# Reading a binding site on a MoaD/ThiS family protein, one candidate at a time

One arginine gives this binding site much of its character: a positive charge on a helix, facing an antibody light chain. Around it lie a tyrosine, a glycine and a mostly nonpolar surface that runs out to the protein's tail. The target is a MoaD/ThiS family protein from Methanocella; proteins of this family are small sulfur carriers with a ubiquitin-like fold.

Target sequence: MAVCVDIVGYARSLFDRPRYSFEARRGFTLKGLMEELSKLARPDFRKRIYDAATGKMNEHIAVFINSREARSLRGLDTELKDGDVVTILPPMAGG

Starting antibody, heavy and light variable domains: VH: EVHLLESGGNLVQPGGSLRLSCAASGFTDPLFIMSWVRQAPGKGLEWVSGVLVPNGKTDYADAVKGRFTITRDNSKNTLYLQMNSLRAEDTAIYYCAKMDILNFPLAFTSWGQGTLVTVSS VL: DIQMTQSPSSLSASVGDRVTITCQASQDILDDVAWYQQKPGKAPELRIYDASTLHTGVPSRFSGSGSGTDFTFTISSLQPEDIATYYCQQSFESPFTFGPGTKVDIK

The predicted pose of the binder on its target:
């Protein structure tokens, strides 16, 4: 069983695949997932999505764990479980 | 089956205001974009505005920024477009459209039949 | 904003003909293109998404291809019910812009 990641919209330009799977280990968090994704991504991931060196997400990126936005949970500290689907999409930037 | 029904289209004078509604039903998706797409008579499709559900983030085409406001009533599953400072070039059929994310990445899979807005003196 | 262009603006063909419509994006948008069919007096309907994936229930005579900036929509054997205007649309980033459309008629 695994954690699945769906990458949508312009964020897909940073990856070779629209989907990835990772082993759901005990203590595996969204932060850990973002660090794993940073290893697979093209260089712009750091600037556009997540900077592993500072531990900071781009504030315009929306991340959903199943149907709930990660910010409404524990953010990057949210623990991921078998069967979780994480969706990474750029929010609509407008205003 | 997804059903989208627009209402509120009318004849208005330049500088006037109008509020469009879109009643939505037939889906339980937790993550999607609701949009307004317009089509002037004899012209092509133009994306006007959208709102990401559930976080409420919005975006607008440059032509309508500052004049139009998109909102959604989650309890009624109803989308609105408040149109202020209307101009002749806003004359169009306005479609409500649902852009899927999870199963049909960023594609408009469902459309209403549209409501006509005419702006003329 | 990403601009989308289409060619031709209109065409006429016979029943059974192969019809090809092209669409160009002003920047690399990967495969983030959808194609819509709009019959006169009707709302648009999705035919293709992700450049080449056929939407549920769409006849197999419709197909799409391309990636990057250049995209193609094909009707392998034109039928009378295919009389419509066809639009490409980029789904890469908002504003989600449409091409100007291609009107398809029967001779």
């Amino acid at each position: 069983m695994a954690v699945c990641v769906d990458i949508v919209g312009y964020a897909r330009s940073l990856f070779d695949r629209p989907r990835y799977s990772f082993e759901a280990r005990r203590g595996f968090t969204l932060k850990g997932l973002m660090e794993e994704l940073s290893k697979l991504a093209r260089p712009d991931f750091r600037k556009r999505i997540y900077d592993a060196a500072t531990g900071k997400m781009n504030e315009h990126i929306a991340v959903f764990i199943n149907s709930r936005e990660a910010r409404s949970l524990r953010g990057l500290d949210t623990e991921l479980k078998d069967g979780d689907v994480v969706t990474i999409l750029p929010p609509m930037a407008g205003g | 089956e997804v059903h989208l029904l627009e209402s509120g289209g009318n004849l208005v004078q330049p500088g006037g205001s109008l509020r469009l509604s879109c009643a939505a039903s037939g889906f339980t998706d937790p993550l999607f974009i609701m949009s307004w797409v317009r089509q002037a008579p004899g012209k092509g499709l133009e994306w006007v505005s959208g709102v990401l559900v559930p976080n409420g983030k919005t975006d607008y085409a440059d032509a309508v920024k500052g004049r139009f406001t998109i909102t959604r009533d989650n309890s009624k599953n109803t989308l609105y477009l408040q149109m202020n400072s209307l101009r002749a070039e806003d004359t169009a059929i306005y479609y409500c459209a649902k852009m899927d994310i999870l199963n049909f990445p960023l594609a408009f899979t469902s459309w209403g039949q549209g409501t006509l807005v005419t702006v003329s003196s | 904003d990403i601009q989308m262009t289409q060619s031709p603006s209109s065409l006429s063909a016979s029943v059974g003909d192969r019809v090809t419509i092209t669409c160009q994006a002003s920047q690399d948008i990967l495969d983030d293109v959808a194609w819509y069919q709009q019959k006169p007096g009707k709302a648009p309907e999705l035919r293709i998404y992700d450049a080449s994936t056929l939407h549920t229930g769409v006849p197999s005579r419709f197909s799409g291809s391309g990636s990057g900036t250049d995209f193609t929509f094909t009707i392998s054997s034109l039928q009378p019910e295919d009389i419509a205007t066809y639009y490409c649309q980029q789904s890469f980033e908002s504003p989600f812009t449409f091409g100007p459309g291609t009107k398809v008629d029967i001779k």

Numbering is sequential along each chain as shown, not a standard antibody scheme. All structures and binding effects described here were computed from models, and none has been tested at the bench.

The arginine is the target's Arg12. In the starting model, light-chain Asp31 and Asp32 both formed salt bridges with it, while light-chain Phe92 lay on the target's Tyr10. The heavy chain covered the nonpolar side, with Leu31, Leu52 and Ile101 around the target's Leu89 and Leu106 against its Val8. Each candidate below changed the parent sequence, meaning the best design so far.

## 1. CDR-H2 and CDR-H3, facing Leu89

Heavy-chain p.Leu52His + p.Ile101Arg was computed to be strongly unfavorable, so the parent sequence stayed as it was. Both original side chains packed against the target's Leu89. Neither replacement could be placed with confidence, so its new contacts cannot be read. A likely reason is polarity: histidine and especially charged arginine are poor partners for a leucine. The pairing leaves open which mutation did more harm.

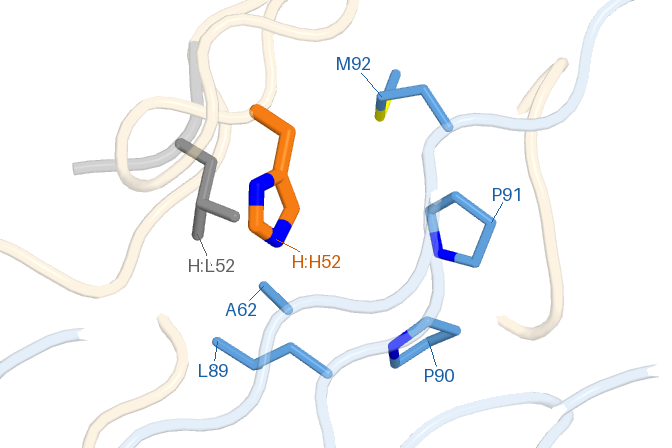
Heavy-chain p.Leu52His near the target's Leu89 and Met92, with the old side chain in gray, the new one in orange and target residues in blue. Each close-up shows one of several predicted models, with close polar atoms joined by dashes; the discussion ignores those that don't recur across predictions.

## 2. CDR-L1 and CDR-L3, near Arg12

With light-chain p.Asp31Asn + p.Ser91Thr, computed binding was essentially unchanged, and the parent sequence was kept. Asp31 had a salt bridge with the target's Arg12; Asn31 replaced it with a hydrogen bond. Ser91 had only grazed the target's Gly9, and Thr91 held no lasting contact. The neighboring Asp32 still offered Arg12 a negative charge, which may be why losing one acid cost so little.

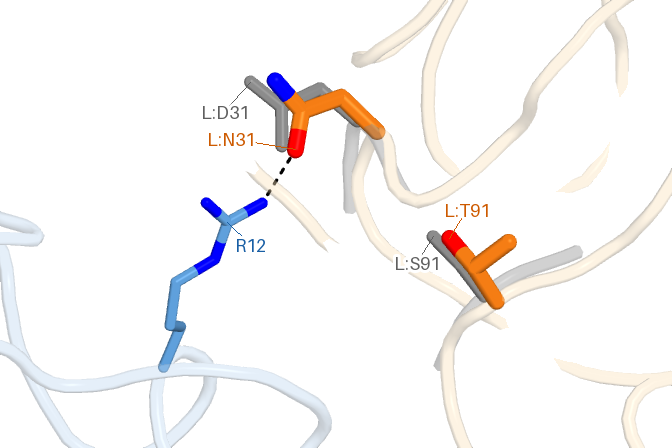
Light-chain p.Asp31Asn and p.Ser91Thr, with the target's Arg12.

## 3. CDR-H2 and CDR-L1

Heavy-chain p.Val51Ser + light-chain p.Asp32Leu was computed to be favorable, and both mutations entered the parent sequence. Position 51 touched the target's Met92 only lightly before and after. At light-chain position 32, a salt bridge with Arg12 gave way to packing on the target's Gly9. Light-chain Ser94 also gained a side-chain hydrogen bond to the backbone of the target's Met92. Asp31 still paired with Arg12, so one acid there may be enough, leaving position 32 free for a nonpolar side chain.

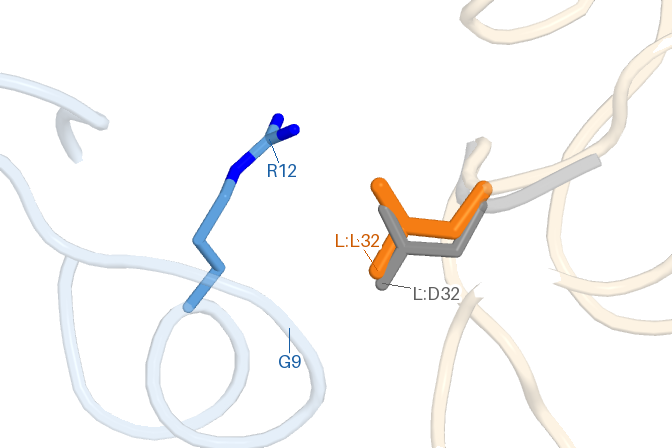
Light-chain p.Asp32Leu beside the target's Gly9 and Arg12.

## 4. All three heavy-chain CDRs

Computed binding went down with heavy-chain p.Ile33Phe + p.Asp59Val + p.Leu106Ile, and none was carried forward. Phe33 still packed on the target's Met92, and Val59 still covered Met92 and Ala93, as Asp59 had. The visible loss was in CDR-H3: Ile106 no longer held the target's Val8, and neighboring Ile101 let go of it too. Lost nonpolar contact at Val8 may account for the decline, though the other two mutations cannot be cleared.

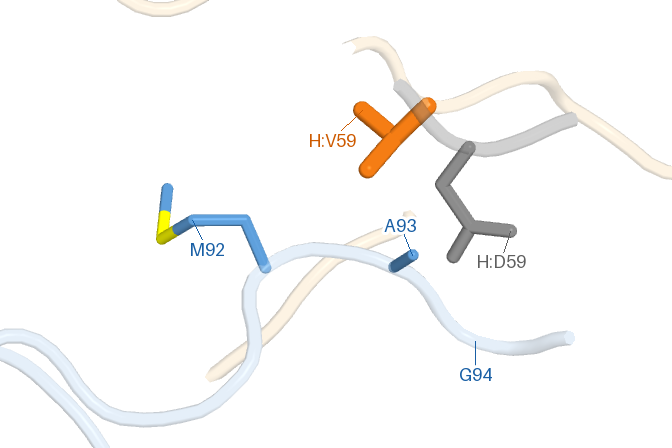
Heavy-chain p.Asp59Val near the target's Met92, Ala93 and Gly94.

## 5. CDR-H2 and CDR-L1 again

Heavy-chain p.Leu52Asn + light-chain p.Leu32Met was computed to be strongly unfavorable, and the parent sequence did not change. Leu52 had packed on the target's Leu89 and light-chain Leu32 on its Gly9, but neither new side chain had a reliable position in the model. Asparagine, like the histidine tried earlier, is polar and probably suits Leu89 poorly. How much the methionine contributed is unknown.

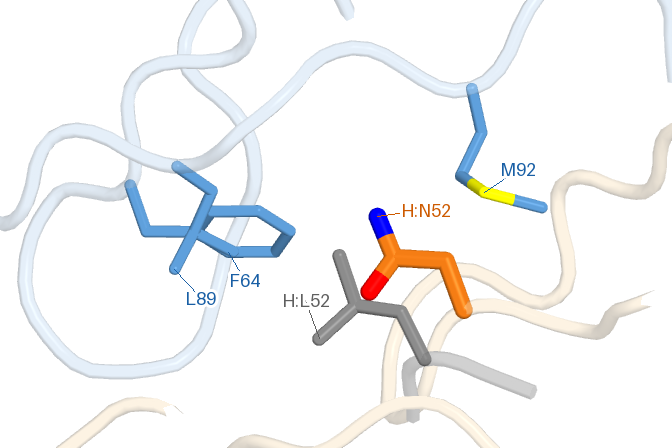
Heavy-chain p.Leu52Asn near the target's Phe64, Leu89 and Met92.

## 6. CDR-H2, CDR-L1 and CDR-L3

For heavy-chain p.Asp59Ile + light-chain p.Leu30Ala + p.Phe92Met, computed binding went down, and the parent sequence was retained. Ile59 kept its packing on the target's Met92 and Ala93. Light-chain Met92 kept both its packing on Tyr10 and the backbone-to-backbone hydrogen bond there. Ala30, however, reached only the target's Ser13, where Leu30 had also covered Arg12. Light-chain Leu32 and Asp50 picked up contacts with Arg12, the latter a salt bridge, while Ser94 lost its hydrogen bond. The smaller alanine may have left Arg12 less well covered, but three mutations blur the cause.

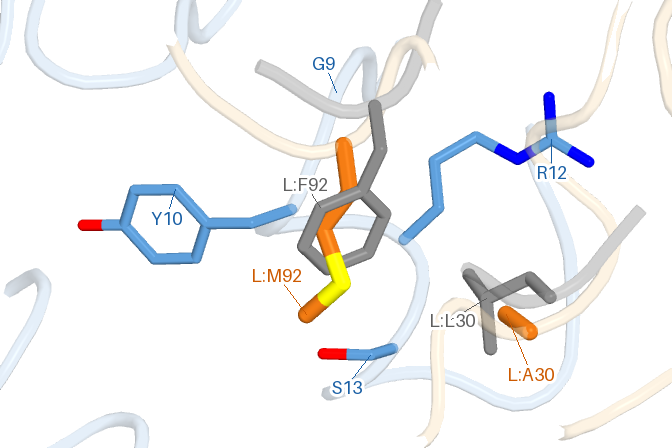
Light-chain p.Phe92Met and p.Leu30Ala around the target's Tyr10, Arg12 and Ser13.

## 7. CDR-H1, CDR-L1 and CDR-L3

Heavy-chain p.Leu31Ser + light-chain p.Leu32Ile + p.Phe92Ile sent computed binding sharply down, and all three were dropped. Heavy-chain Leu31 had packed on the target's Phe64, Thr87 and Leu89, light-chain Leu32 on Gly9, and Phe92 on Tyr10. None of the replacements settled into a trustworthy position. Serine is small and polar, so it probably fills the space beside Phe64 and Leu89 poorly; the two isoleucines may have added to the damage.

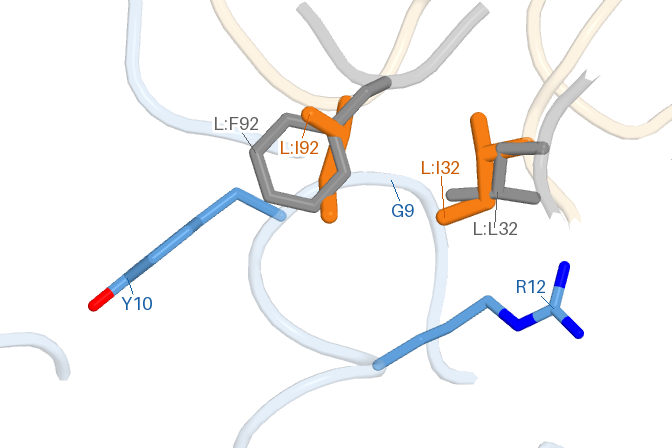
Light-chain p.Phe92Ile and p.Leu32Ile near the target's Gly9, Tyr10 and Arg12.

## 8. CDR-H1 and CDR-L3

The pair heavy-chain p.Leu31Asn + light-chain p.Phe92Ser was computed to be strongly unfavorable; the parent sequence held. Again, the model gave no dependable placement for either new residue. Both mutations put a polar side chain where a nonpolar one had packed, Leu31 against Phe64, Thr87 and Leu89, and Phe92 against Tyr10. That mismatch is a plausible cause, without showing which position mattered more.

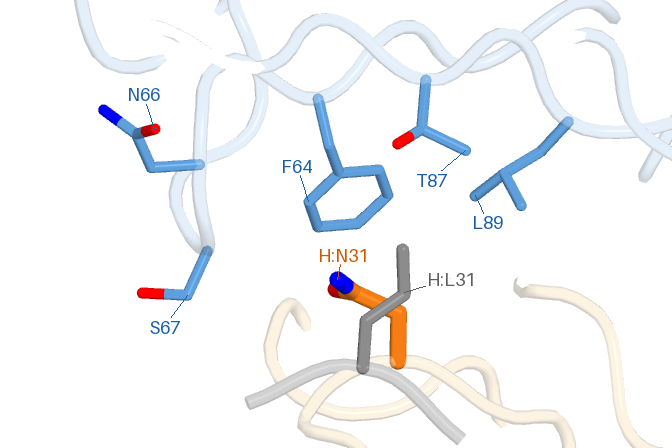
Heavy-chain p.Leu31Asn near the target's Phe64, Thr87 and Leu89.

## 9. CDR-H1 and CDR-H3

Heavy-chain p.Pro30Ser + p.Leu102Thr + p.Phe104Tyr was computed to be favorable, and all three joined the parent sequence. Pro30 had packed on the target's Ser67; Ser30 formed a hydrogen bond with it. Thr102 made only light contact with the target's Arg19 and Thr87, much as Leu102 had with Thr87. Tyr104 lost the packing of Phe104 on Asp6 and Arg19. A polar partner for polar Ser67 may have helped, but the gain belongs to the trio.

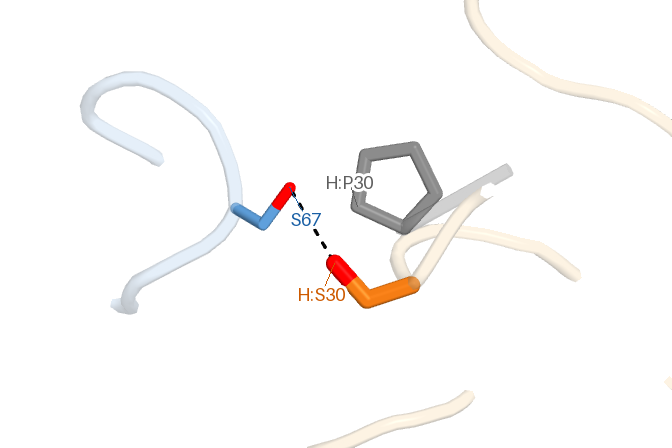
Heavy-chain p.Pro30Ser beside the target's Ser67.

## 10. CDR-H2 and CDR-L3

With heavy-chain p.Lys57Ile + light-chain p.Phe92Ala + p.Ser94Ala, computed binding went down, and the parent sequence was kept. Ile57 made weaker contact with the target's Met92 than Lys57 had. Ala92 retained the backbone hydrogen bond and some packing on Tyr10, and Ala94 exchanged its hydrogen bond for packing on the target's Met92. The backbone of light-chain Asp28 gained a hydrogen bond to Tyr10. Removing the aromatic ring beside Tyr10 is one likely cost among the three changes.

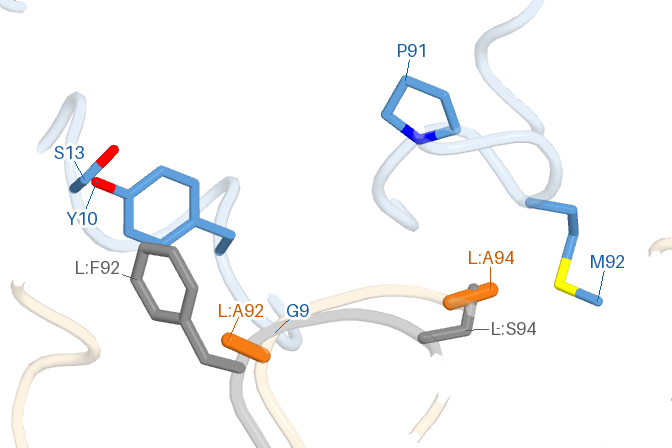
Light-chain p.Phe92Ala and p.Ser94Ala near the target's Tyr10 and Met92.

## 11. CDR-H1 and CDR-L3

Heavy-chain p.Ser30Leu + light-chain p.Phe92Tyr was computed to be unfavorable, so neither was adopted. Leu30 packed on the target's Ser67 but gave up the hydrogen bond. Tyr92 kept every listed contact of Phe92 with Tyr10. The lost polar contact at Ser67 is the only visible change, and it may be part of the answer.

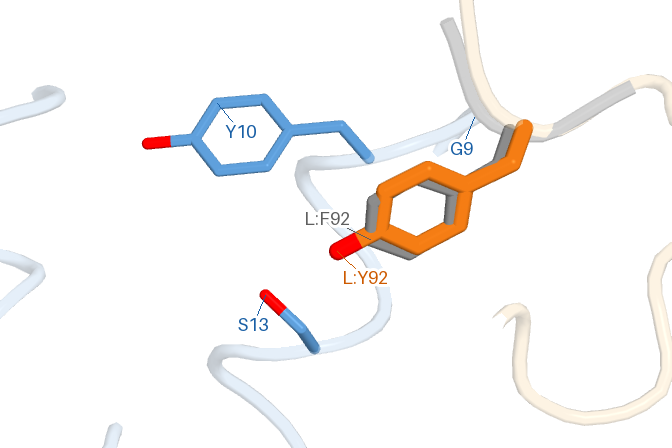
Light-chain p.Phe92Tyr near the target's Gly9, Tyr10 and Ser13.

## 12. CDR-H1 and CDR-L1

Computed binding also went down for heavy-chain p.Ser30Leu + light-chain p.Leu30Met, leaving the parent sequence in place. Leu30 of the heavy chain again replaced the hydrogen bond to Ser67 with packing. Light-chain Met30 still covered Arg12 and Ser13, and Asp50 gained a salt bridge with Arg12. Heavy-chain p.Ser30Leu has now accompanied two declines, which casts suspicion on it without proving its role.

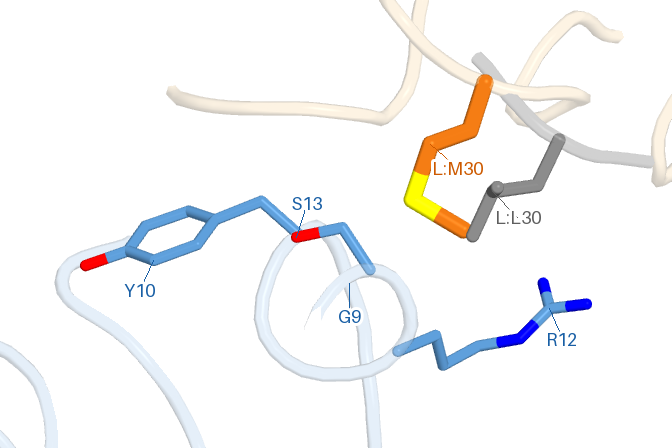
Light-chain p.Leu30Met near the target's Tyr10, Arg12 and Ser13.

## 13. CDR-H2 and CDR-H3

Heavy-chain p.Ser51Thr + p.Pro54Gln + p.Ile101Thr left computed binding about level, and the mutations were not carried forward. Thr51 still brushed the target's Met92, and Gln54 still packed on Phe64. Thr101 kept Leu89 but lost Val8. Elsewhere, Thr102 gained packing on the target's Asp6 while Ser30 lost its hydrogen bond to Ser67. These gains and losses may simply have offset one another.

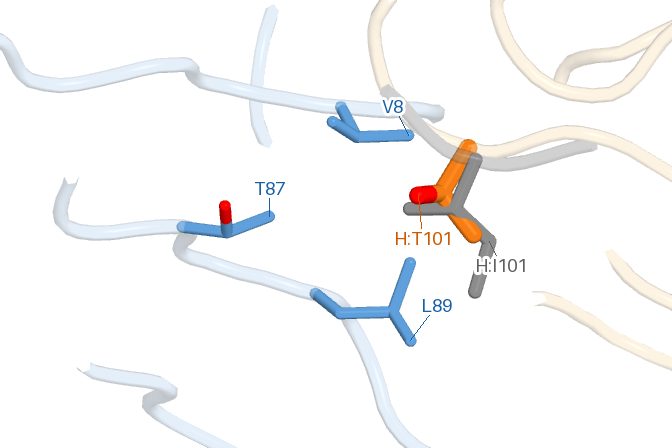
Heavy-chain p.Ile101Thr near the target's Val8, Thr87 and Leu89.

## 14. CDR-H2 and CDR-L3

Heavy-chain p.Leu52Pro + light-chain p.Ser94Gly was computed to be favorable, and both became part of the parent sequence. Pro52 kept the target's Met92 but gave up Phe64 and Leu89. Gly94 lost the hydrogen bond of Ser94, leaving light touches along Pro91 to Gly94. In return, heavy-chain Trp47 packed on the target's Met92 and Ala93. Heavy-chain Pro54 moved from Phe64 to Ser67, and the Ser30 hydrogen bond disappeared. The smaller side chains may have made room for the tryptophan's contacts.

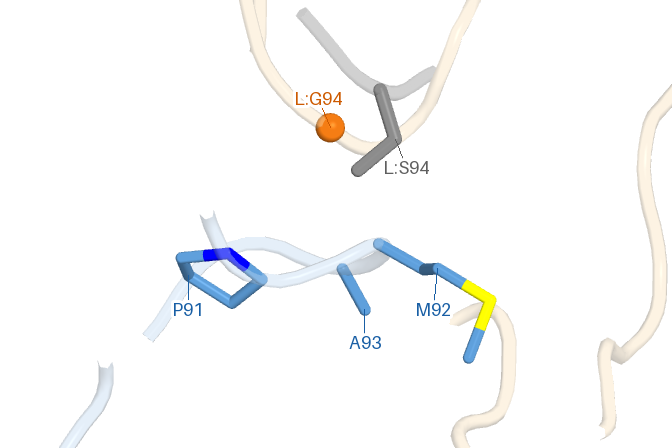
Light-chain p.Ser94Gly beside the target's Pro91, Met92 and Ala93.

## 15. CDR-H3 and CDR-L3

Heavy-chain p.Leu106Tyr + light-chain p.Pro95Ile was computed to be strongly unfavorable, and the parent sequence stood. Yet Tyr106 packed on both Val8 and Gly9, and Ile95 kept the target's Ala93. Pro54 returned from Ser67 to Phe64, Thr102 lost Asp6, and light-chain Gly94 gained a backbone-to-backbone hydrogen bond with the target's Met92. These contacts do not explain so large a drop; tyrosine's extra bulk may be a factor.

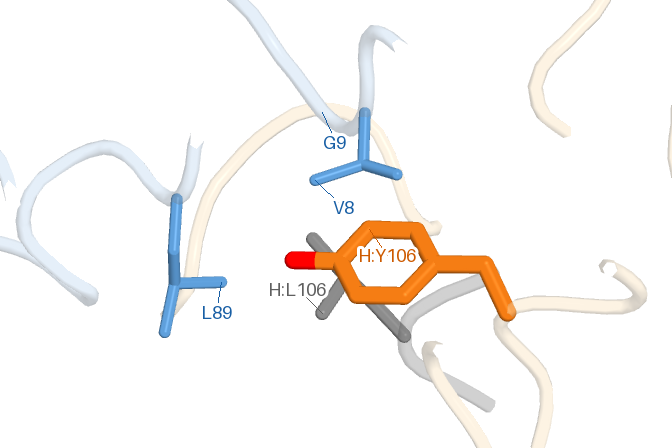
Heavy-chain p.Leu106Tyr near the target's Val8, Gly9 and Leu89.

## 16. CDR-H2 and CDR-L3

Computed binding went far down with heavy-chain p.Gly50Asn + light-chain p.Phe92Val, and both were rejected. Asn50 touched the target's Met92 as lightly as Gly50 had, but Trp47 and Pro52 both lost their packing on that residue. Val92 kept Tyr10 and lost Ser13, and Thr102 lost Asp6. The added size at position 50 may have disturbed the cluster around Met92, with the loss of the Phe92 ring as a second possible cause.

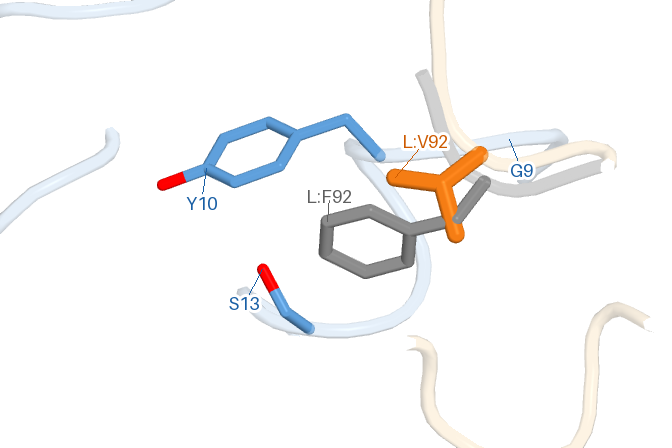
Light-chain p.Phe92Val near the target's Gly9, Tyr10 and Ser13.

## 17. CDR-L1 and CDR-L3

Light-chain p.Leu32Met + p.Gly94Pro was computed to be strongly unfavorable and was not kept. Met32 preserved the packing on Gly9 and Arg12, and Pro94 packed on the target's Met92. Heavy-chain Ser30, Pro54 and Lys57 gained packing on Ser67, Phe64 and Ala93, respectively. Against that, Trp47 lost both Met92 and Ala93, and Pro54 lost Ser67. Proline's greater bulk may have displaced the tryptophan contacts.

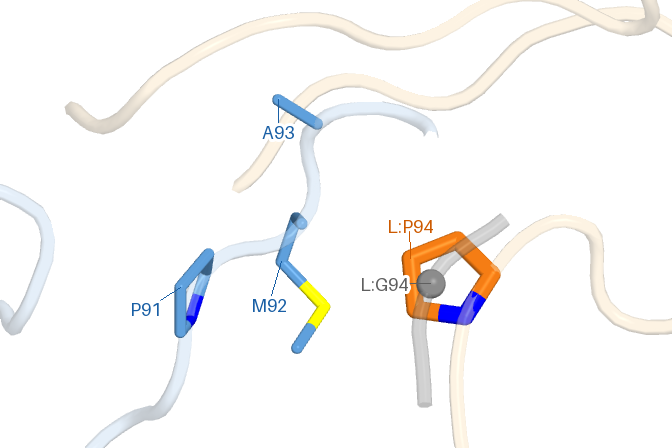
Light-chain p.Gly94Pro near the target's Pro91, Met92 and Ala93.

## 18. CDR-H3 and CDR-L3

Heavy-chain p.Thr102Leu + light-chain p.Gly94Ser sent computed binding far down, and the parent sequence remained. Leu102 left the target's Asp6 for light touches on Asn66 and Thr87. Ser94 regained a side-chain hydrogen bond to the backbone of the target's Met92 and packed on it, but Trp47 and light-chain Pro95 lost Ala93. Nonpolar leucine is probably a poorer neighbor for charged Asp6 than threonine, though either mutation could be responsible.

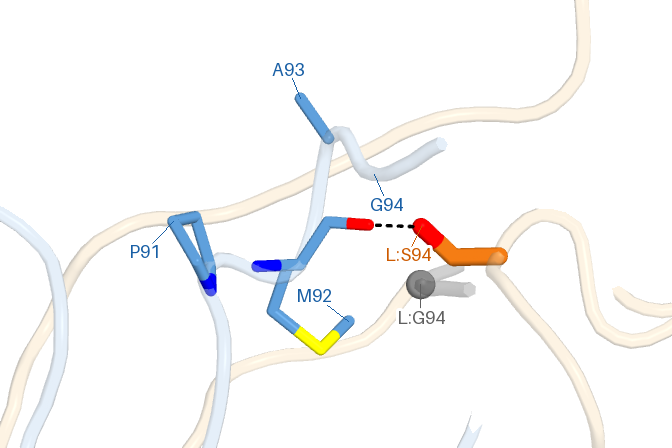
Light-chain p.Gly94Ser near the target's Met92, Ala93 and Gly94.

## The best design

The overall best was candidate 14, predicted to bind far better than the starting antibody. It carries heavy-chain Ser30, Ser51, Pro52, Thr102 and Tyr104, plus light-chain Leu32 and Gly94.

Final antibody, heavy and light variable domains: VH: EVHLLESGGNLVQPGGSLRLSCAASGFTDSLFIMSWVRQAPGKGLEWVSGSPVPNGKTDYADAVKGRFTITRDNSKNTLYLQMNSLRAEDTAIYYCAKMDITNYPLAFTSWGQGTLVTVSS VL: DIQMTQSPSSLSASVGDRVTITCQASQDILDLVAWYQQKPGKAPELRIYDASTLHTGVPSRFSGSGSGTDFTFTISSLQPEDIATYYCQQSFEGPFTFGPGTKVDIK

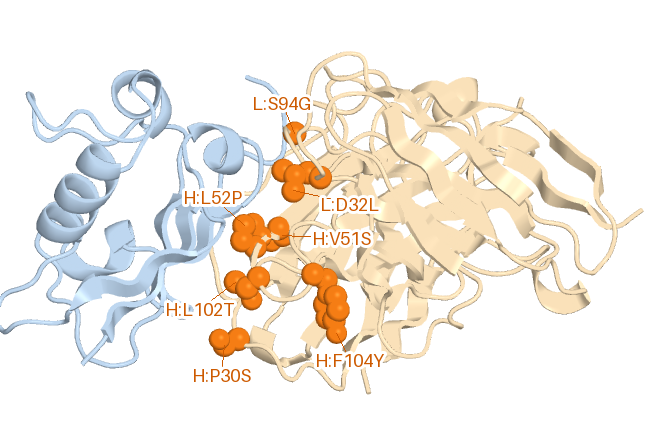
The whole final complex, with the target in pale blue, the antibody in pale orange and the side chains that differ from the start shown as orange spheres.

## What this target wants from a binder

Around Arg12, the predictions favor one acid, light-chain Asp31, beside nonpolar neighbors. Leucine at light-chain position 32 came with a gain, while methionine and isoleucine came only with large losses, always in company. Leucine also looks best at light-chain position 30. The Asp31 swap to asparagine was neutral only while Asp32 was present.

Tyr10 appears to want light-chain Phe92. Six replacements all coincided with declines, even when the backbone hydrogen bond survived, but each had a partner mutation.

Along Phe64, Val8 and Leu89, the predictions favor nonpolar side chains at heavy-chain positions 31 and 106. Position 101 tolerated threonine but not, it seems, arginine. At position 52, proline accompanied a gain, whereas histidine and asparagine accompanied large losses.

Near the target's Met92 and Ala93, compactness seems to matter: glycine at heavy-chain position 50 and light-chain position 94 goes with Trp47 packing there. Heavy-chain Asp59 is also worth keeping, since it packs on both residues and its side chain is modeled in a hydrogen bond to the backbone of Ala93. Small polar residues, Ser30 and Thr102, look preferable to leucine near Ser67 and Asp6.

What to avoid, then, is polar substitution on the nonpolar face, added bulk beside the tail, and the loss of Phe92. Because the mutations were always combined, these are preferences to test one at a time.